# Refining a minibinder against an aldehyde-activating protein from Hyphomonadaceae

Target sequence: MSHTASCGCGQLKARCDGAPDSIVQCHCADCKKRSGSAFGLGAYYQGEAVTITGVSQRYIRKAASGADFIQFFCPNCATTLYWTTERHPSGVGIAAGAFDDLPDTEPVRSVFDNNRCAWLEPLKIPTFRKGRDSEQIR

Starting binder: QETQRFFLYVNGLLAEIVVTSTKDKNGKPIKTDTKIVWYRNGKEISEEEAKKRISAESFEIIQRAARRQ

Folding the sequences together gives this model.
């Protein structure tokens, strides 16, 4: 079963085979800025499971870990649809909110909880103060 | 000289379309060059290797996207 995520104008689309390996909630500032939301939500796949049609442009930044984080966005409507990172070079992240029908897979963890908005009730899932290798709070 | 970069991603391969435009003193376009650089797992690979890893249809879609730039 495949699932489709797309940018706002529809020219950049991801066809993703099966359920993602993981869905991760992230409260870091960069994920908030990338999404324009109180937190980021990424669906992570092996790159082999993903086909993206349409063209994108890139923005390169450093993740909190210091590794390169490469965001790919639609040049027409600005949606950041997918990203890659040095830390997981065979994988690809897909903006979970861009799915027409997000796979029925709840987030496996929440990271950078030290930066979670106070009004936002935490999910009852494994939760880390900073990145995945940091102190697990829940 | 101006360079623009566009990206497609198919089955773990990233294709970077590099479009280089050369203009005269008046800004009139005189030459446009397009090339594709292929990556797998963050590392550049040859076009021959890229062809082996994706379908002929996907490869042609990327080539067509490059021509449209």
């Amino acid at each position: 079963m495949s699932h489709t995520a797309s940018c706002g104008c529809g020219q950049l689309k991801a066809r993703c085979d099966g359920a993602p390996d993981s869905i991760v909630q992230c409260h870091c500032a960069d994920c908030k800025k990338r999404s324009g939301s109180a937190f980021g939500l990424g669906a992570y796949y092996q790159g082999e499971a993903v086909t993206i049609t349409g063209v994108s442009q890139r923005y390169i930044r450093k993740a909190a870990s210091g590794a390169d984080f490469i965001q790919f966005f639609c040049p027409n409507c600005a949606t950041t649809l997918y990203w890659t990172t040095e830390r997981h070079p065979s994988g690809v992240g897909i903006a979970a909110g861009a799915f027409d029908d997000l796979p029925d897979t709840e987030p496996v963890r929440s990271v950078f909880d030290n930066n979670r908005c106070a009004w936002l009730e935490p999910l009852k899932i494994p939760t880390f103060r900073k990145g995945r290798d940091s102190e697990q709070i829940r | 000289q101006e360079t623009q970069r566009f990206f497609l991603y198919v089955n773990g391969l990233l294709a970077e379309i590099v479009v280089t435009s050369t203009k005269d003193k008046n800004g009139k376009p005189i030459k446009t060059d397009t090339k594709i650089v292929w990556y797998r797992n963050g590392k550049e690979i040859s076009e021959e290797e890229a062809k082996k890893r994706i379908s002929a249809e996907s490869f042609e879609i990327i080539q067509r996207a490059a021509r449209r730039q």

All structures and binding outcomes below were predicted by computer, and none was measured.

## 1. L14F, E16L, R40I

The L14F/E16L/R40I variant was predicted to bind far less strongly than the starting binder, which remained the reference. Binder L14 had packed on target F72, while E16 and R40 had formed salt bridges with target R58 and E48. Removing those charges may have been costly, but no reliable pose emerged to show the new contacts.

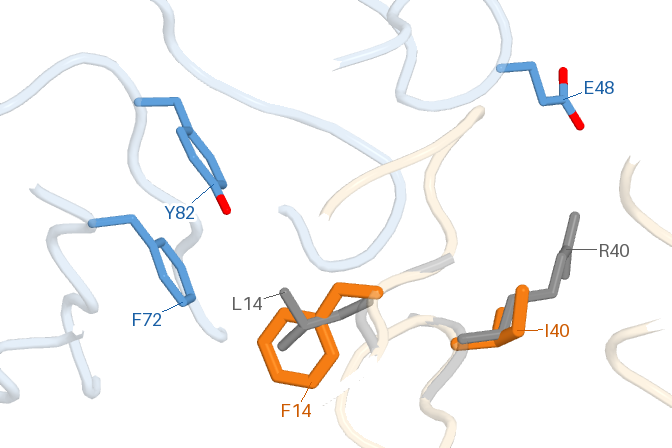
L14F and R40I overlaid on the reference pose near target E48, F72 and Y82, with old side chains gray, new ones orange and target residues blue. Only one of the repeated predictions is pictured each time, with dashes for its possible hydrogen bonds; the text follows the consensus of the predictions, so the two can differ.

## 2. L8F, G42N, Q69R

The L8F/G42N/Q69R variant bound worse in the model and was dropped. F8 kept leucine's packing on target G54 and V55, N42 gained a hydrogen bond to the target T85 backbone, and R69 stayed peripheral. However, binder Y9 and V10 lost their packing on target V50 and T51, perhaps outweighing the gains.

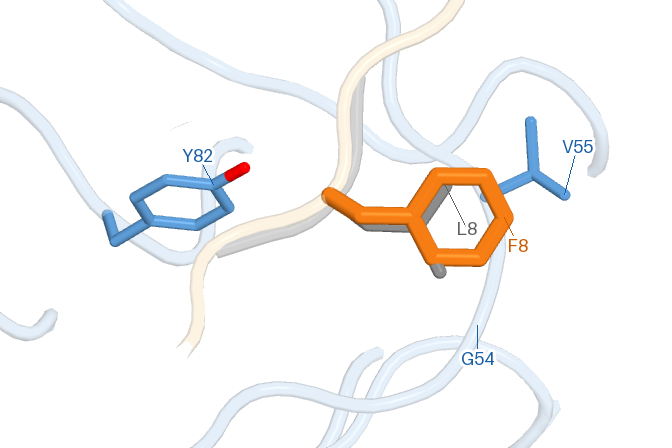
L8F beside target G54, V55 and Y82.

## 3. L8A, V10L, N41S

All told, the L8A/V10L/N41S variant was expected to bind more weakly than the reference. A8 gave up the packing on target G54 and V55, S41 kept target P89 but lost S90, and L10 still rested on target T51. The shortened side chains probably covered too little surface.

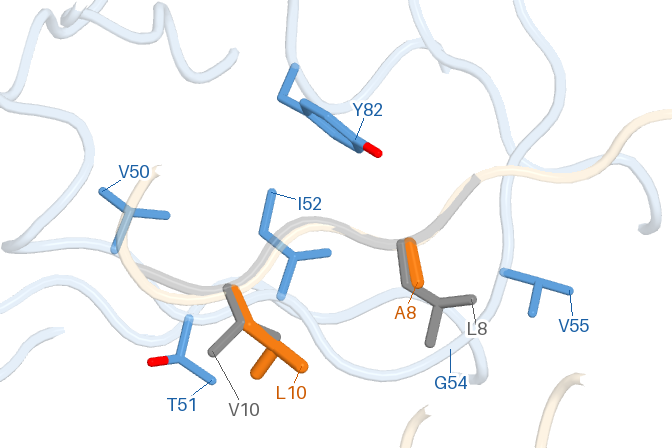
V10L and L8A near target T51, G54 and V55.

## 4. F6L, I17L

For the F6L/I17L variant, predicted binding was stronger, making it the new reference. In the binder's first strand, F6 had packed on target Q57, whereas L6 reached V55 as well. L17 also brushed target V55, although binder F7 lost its packing on target S56. Better cover for the hydrophobic valine may explain the gain, but neither mutation was tested alone.

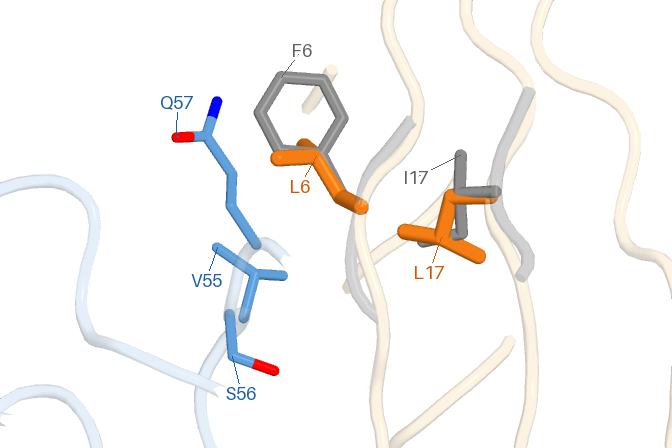
F6L and I17L beside target V55, S56 and Q57.

## 5. R5L, L8F, R40Q

The R5L/L8F/R40Q variant was predicted to bind less strongly and was set aside. The binder adopted a different pose, with F8 against target V55, Q57 and P75. Neither L5 nor Q40 held a steady contact, and losing the salt bridge from R40 to target E48 plausibly contributed.

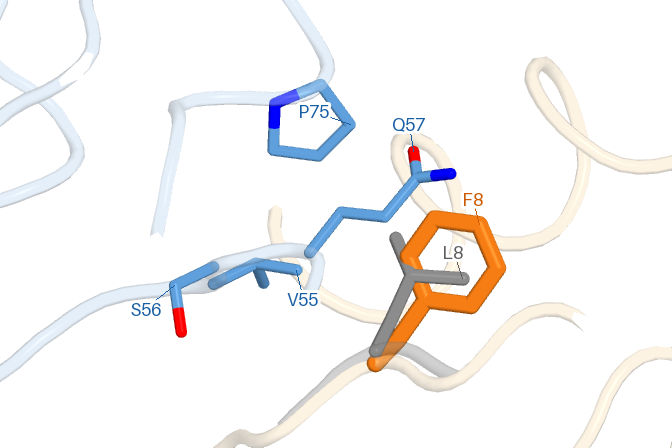
L8F near target V55, Q57 and P75, with the old binder overlaid on the new pose.

## 6. L6Y, L8D, N11K

The L6Y/L8D/N11K variant bound far worse than the reference in the model, with no dependable pose. Both leucines had packed on target V55, and N11 had hydrogen-bonded to target E48, V50 and T51. Placing aspartate against a nonpolar patch was a possible cause, since burying a charge strips away its water.

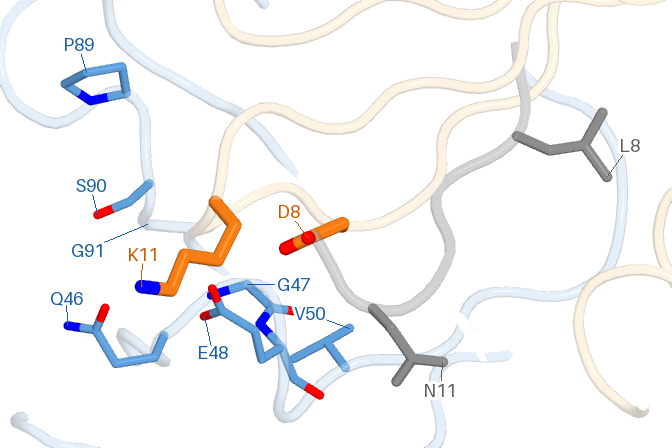
N11K and L8D overlaid on the reference pose, with target G47, E48, V50 and P89.

## 7. R5P, L8F, T20V

Overall, the R5P/L8F/T20V variant was computed to bind more weakly than the reference. P5 only grazed the target, V20 stayed clear, and F8 still packed on target G54 and V55. Binder E16 regained its salt bridge with target R58, but V10 lost its packing on target T51. Proline, which lacks a backbone NH, or the bulkier F8 may have distorted the first strand.

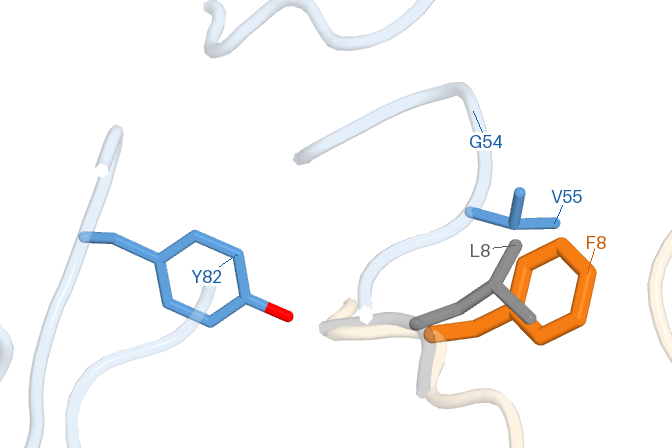
L8F with target G54, V55 and Y82.

## 8. Q4V, V10E

For the Q4V/V10E variant, predicted binding was far weaker than the reference's, and its placement was uncertain. Q4 had merely brushed target Q57, while V10 had packed on target T51. Glutamate favors strands less than valine does, and may also have been repelled by nearby target E48.

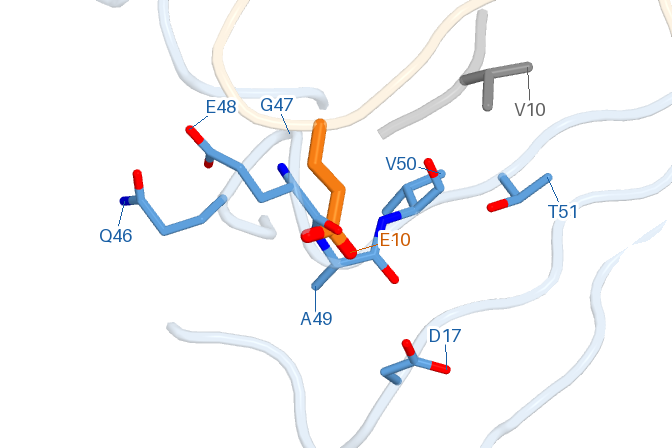
V10E overlaid on the reference pose near target E48, V50 and T51.

## 9. R5K, E16N, L17I

The R5K/E16N/L17I variant was predicted to bind far less strongly and was discarded. R5 and E16 had lightly touched target R58, and L17 had grazed target V55. The pose changed, and none of the replacements made a steady contact. Such small losses did not explain so large a drop.

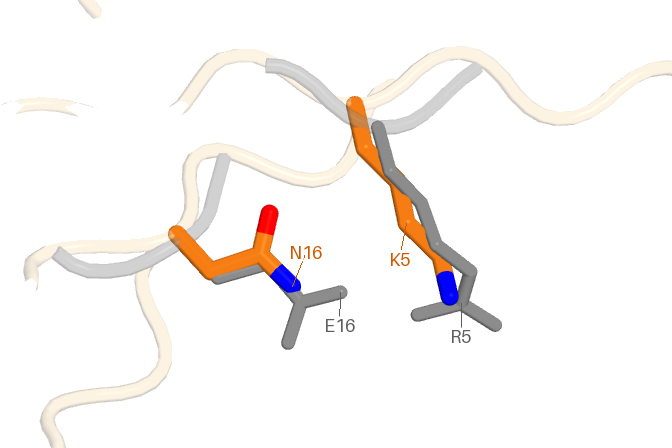
R5K and E16N, with the old binder overlaid on the new pose.

## 10. R5N, L6E, E16V

The R5N/L6E/E16V variant was modelled as binding worse than the reference. In an altered pose, E6 hydrogen-bonded to target Q57, replacing leucine's packing there and on V55, while N5 and V16 made no lasting contact. The polar bond apparently did not repay what was lost.

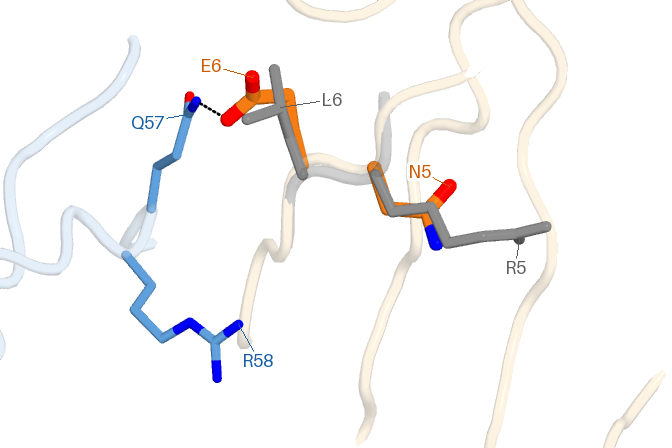
L6E and R5N near target Q57 and R58, with the old binder overlaid on the new pose.

## 11. F7S, G12K, R40K

All told, the F7S/G12K/R40K variant was expected to bind far more weakly than the reference, and it could not be placed reliably. F7 had packed on target Q57, R58 and F72, a surface serine could hardly cover. The lysines may also have disturbed G12's backbone hydrogen bond to target G47 and R40's salt bridge with target E48.

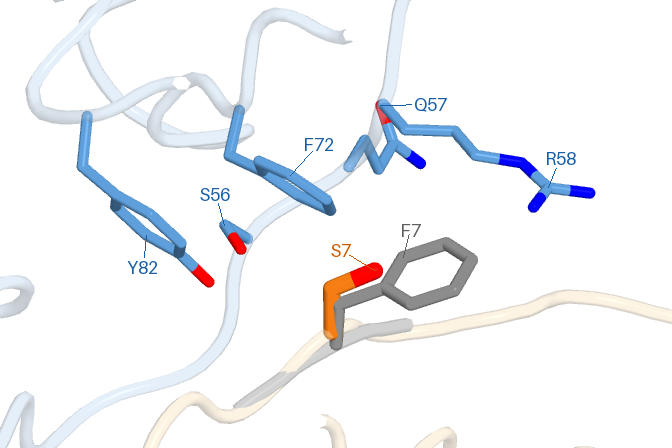
F7S overlaid on the reference pose near target S56, Q57, R58 and F72.

## 12. Q4V, L6F, Y9G

For the Q4V/L6F/Y9G variant, computed binding was far weaker than the reference's, with no trustworthy pose. Y9 had nestled against target residues including I52, Y82 and V92. Glycine removed that ring and probably loosened the strand, although its effect could not be separated from Q4V or the return to F6.

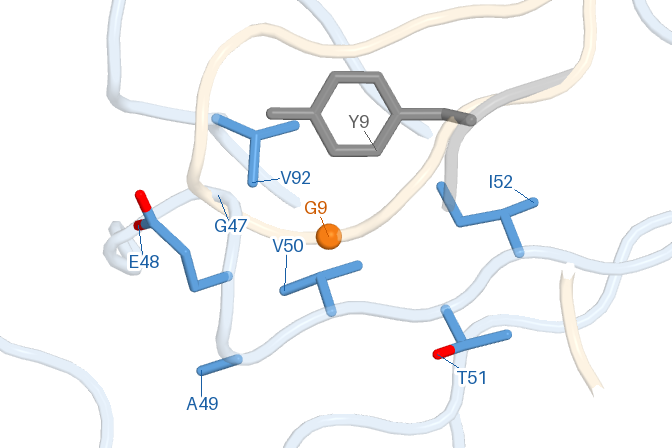
Y9G overlaid on the reference pose near target G47, V50, I52 and V92.

## 13. R5E, N11K, S58D

The R5E/N11K/S58D variant was predicted to bind more strongly and became the reference. Reversing the charge at position 5 turned a glancing contact with target R58 into a salt bridge, a plausible source of the gain.

K11 kept the backbone hydrogen bond to target V50 and packed on E48, but lost asparagine's bonds to target E48 and T51 and sat near the like-charged target R15. Binder D58 made no steady contact, and L8 lost its packing on target G54. N11K had also appeared in variant 6, a reminder that a group's outcome need not reflect each member.

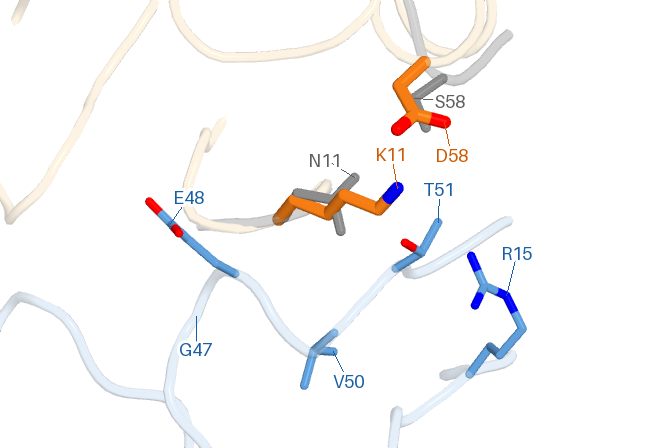
N11K and S58D, with target R15, E48, V50 and T51.

## 14. L6M, L14P

The L6M/L14P variant bound far worse than the new reference in the model, and its pose was unresolved. L6 had packed on target V55 and Q57, and L14 on target F72. Methionine resembles leucine, so disruption of the second strand by proline seemed the likelier cause.

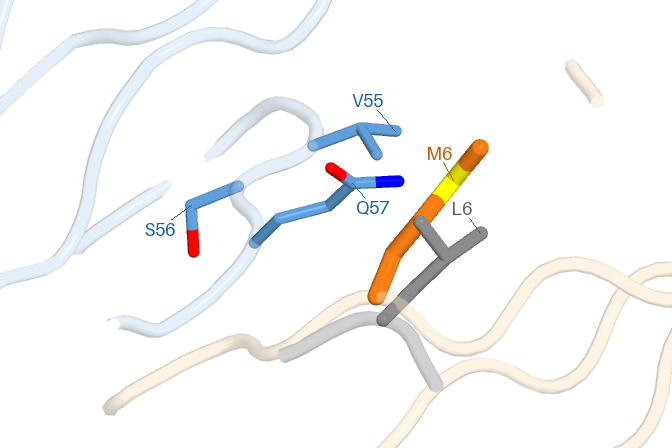
L6M overlaid on the reference pose near target V55, S56 and Q57.

## 15. L8F, K11N, I30L

On the whole, the L8F/K11N/I30L variant was expected to bind far more weakly and was not kept. F8 added packing on target G54, N11 traded packing on target E48 for a hydrogen bond to its backbone, and L30 stayed off the interface. These contacts did not account for the loss, though every variant containing L8F had fared worse.

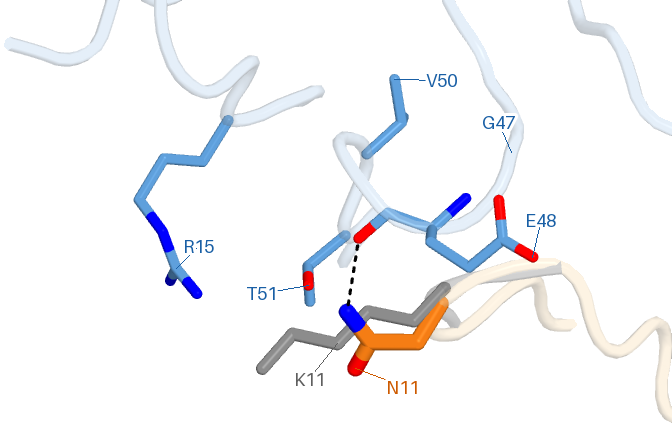
K11N near target R15, E48, V50 and T51.

## 16. S21R, T34V, Q63M

For the S21R/T34V/Q63M variant, predicted binding was stronger than the reference's, and the mutations were kept. None of these positions steadily touched the target before or after, so contacts offered no explanation. Valine suits strands and methionine suits helices, so V34 and M63 may have steadied the binder's fold.

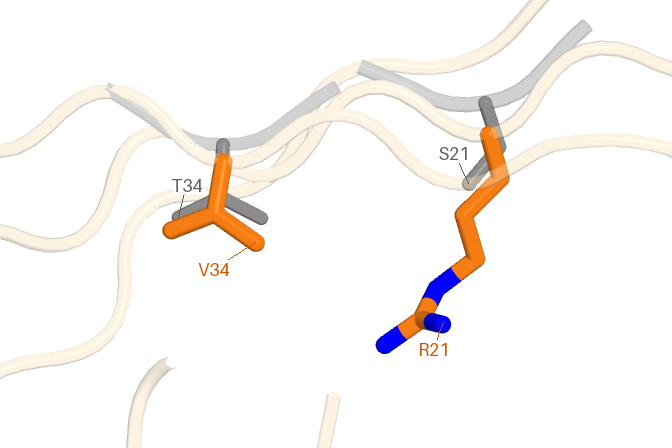
S21R and T34V on the binder.

## The resulting design

Variant 16 was the best overall, with far stronger predicted binding than the start and a confidently modelled interface. It carried R5E, F6L, N11K, I17L, S21R, T34V, S58D and Q63M.

Final binder: QETQELFLYVKGLLAELVVTRTKDKNGKPIKTDVKIVWYRNGKEISEEEAKKRISAEDFEIIMRAARRQ

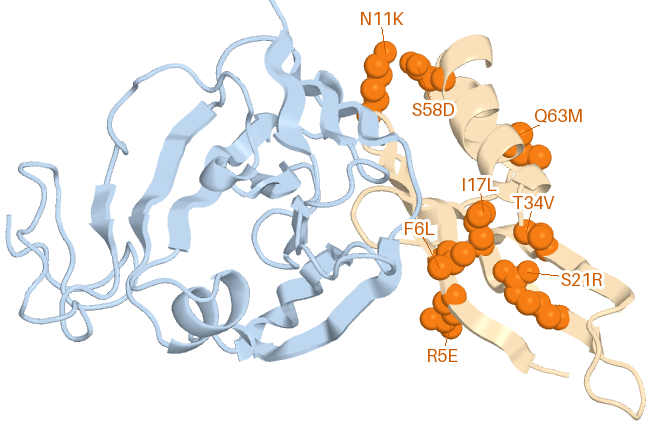
The final complex, with the target pale blue, the binder pale orange and side chains that differ from the start as orange spheres.

## What the predictions favored

The predictions favored an interface built on the binder's first strand and following loop, with backbone hydrogen bonds from positions 7, 9, 11 and 12 to target S56, I52, V50 and G47. Aromatic F7 lay against target R58 and F72, and Y9 against target I52, Y82 and V92. Medium-sized aliphatic side chains completed the packing: L6 and L8 on target V55, V10 on target T51, and L14 on target F72.

Around this core, the favored design paired acidic E5 with target R58 and basic R40 with target E48, while K11 packed on target E48 and N41 on target P89 and S90.

Because mutations always came in groups, the warnings are inferences. The predictions disfavored stripping the rings from binder positions 7 and 9, placing acids at 6, 8 or 10, resizing L8, replacing R40, and putting proline into the strands.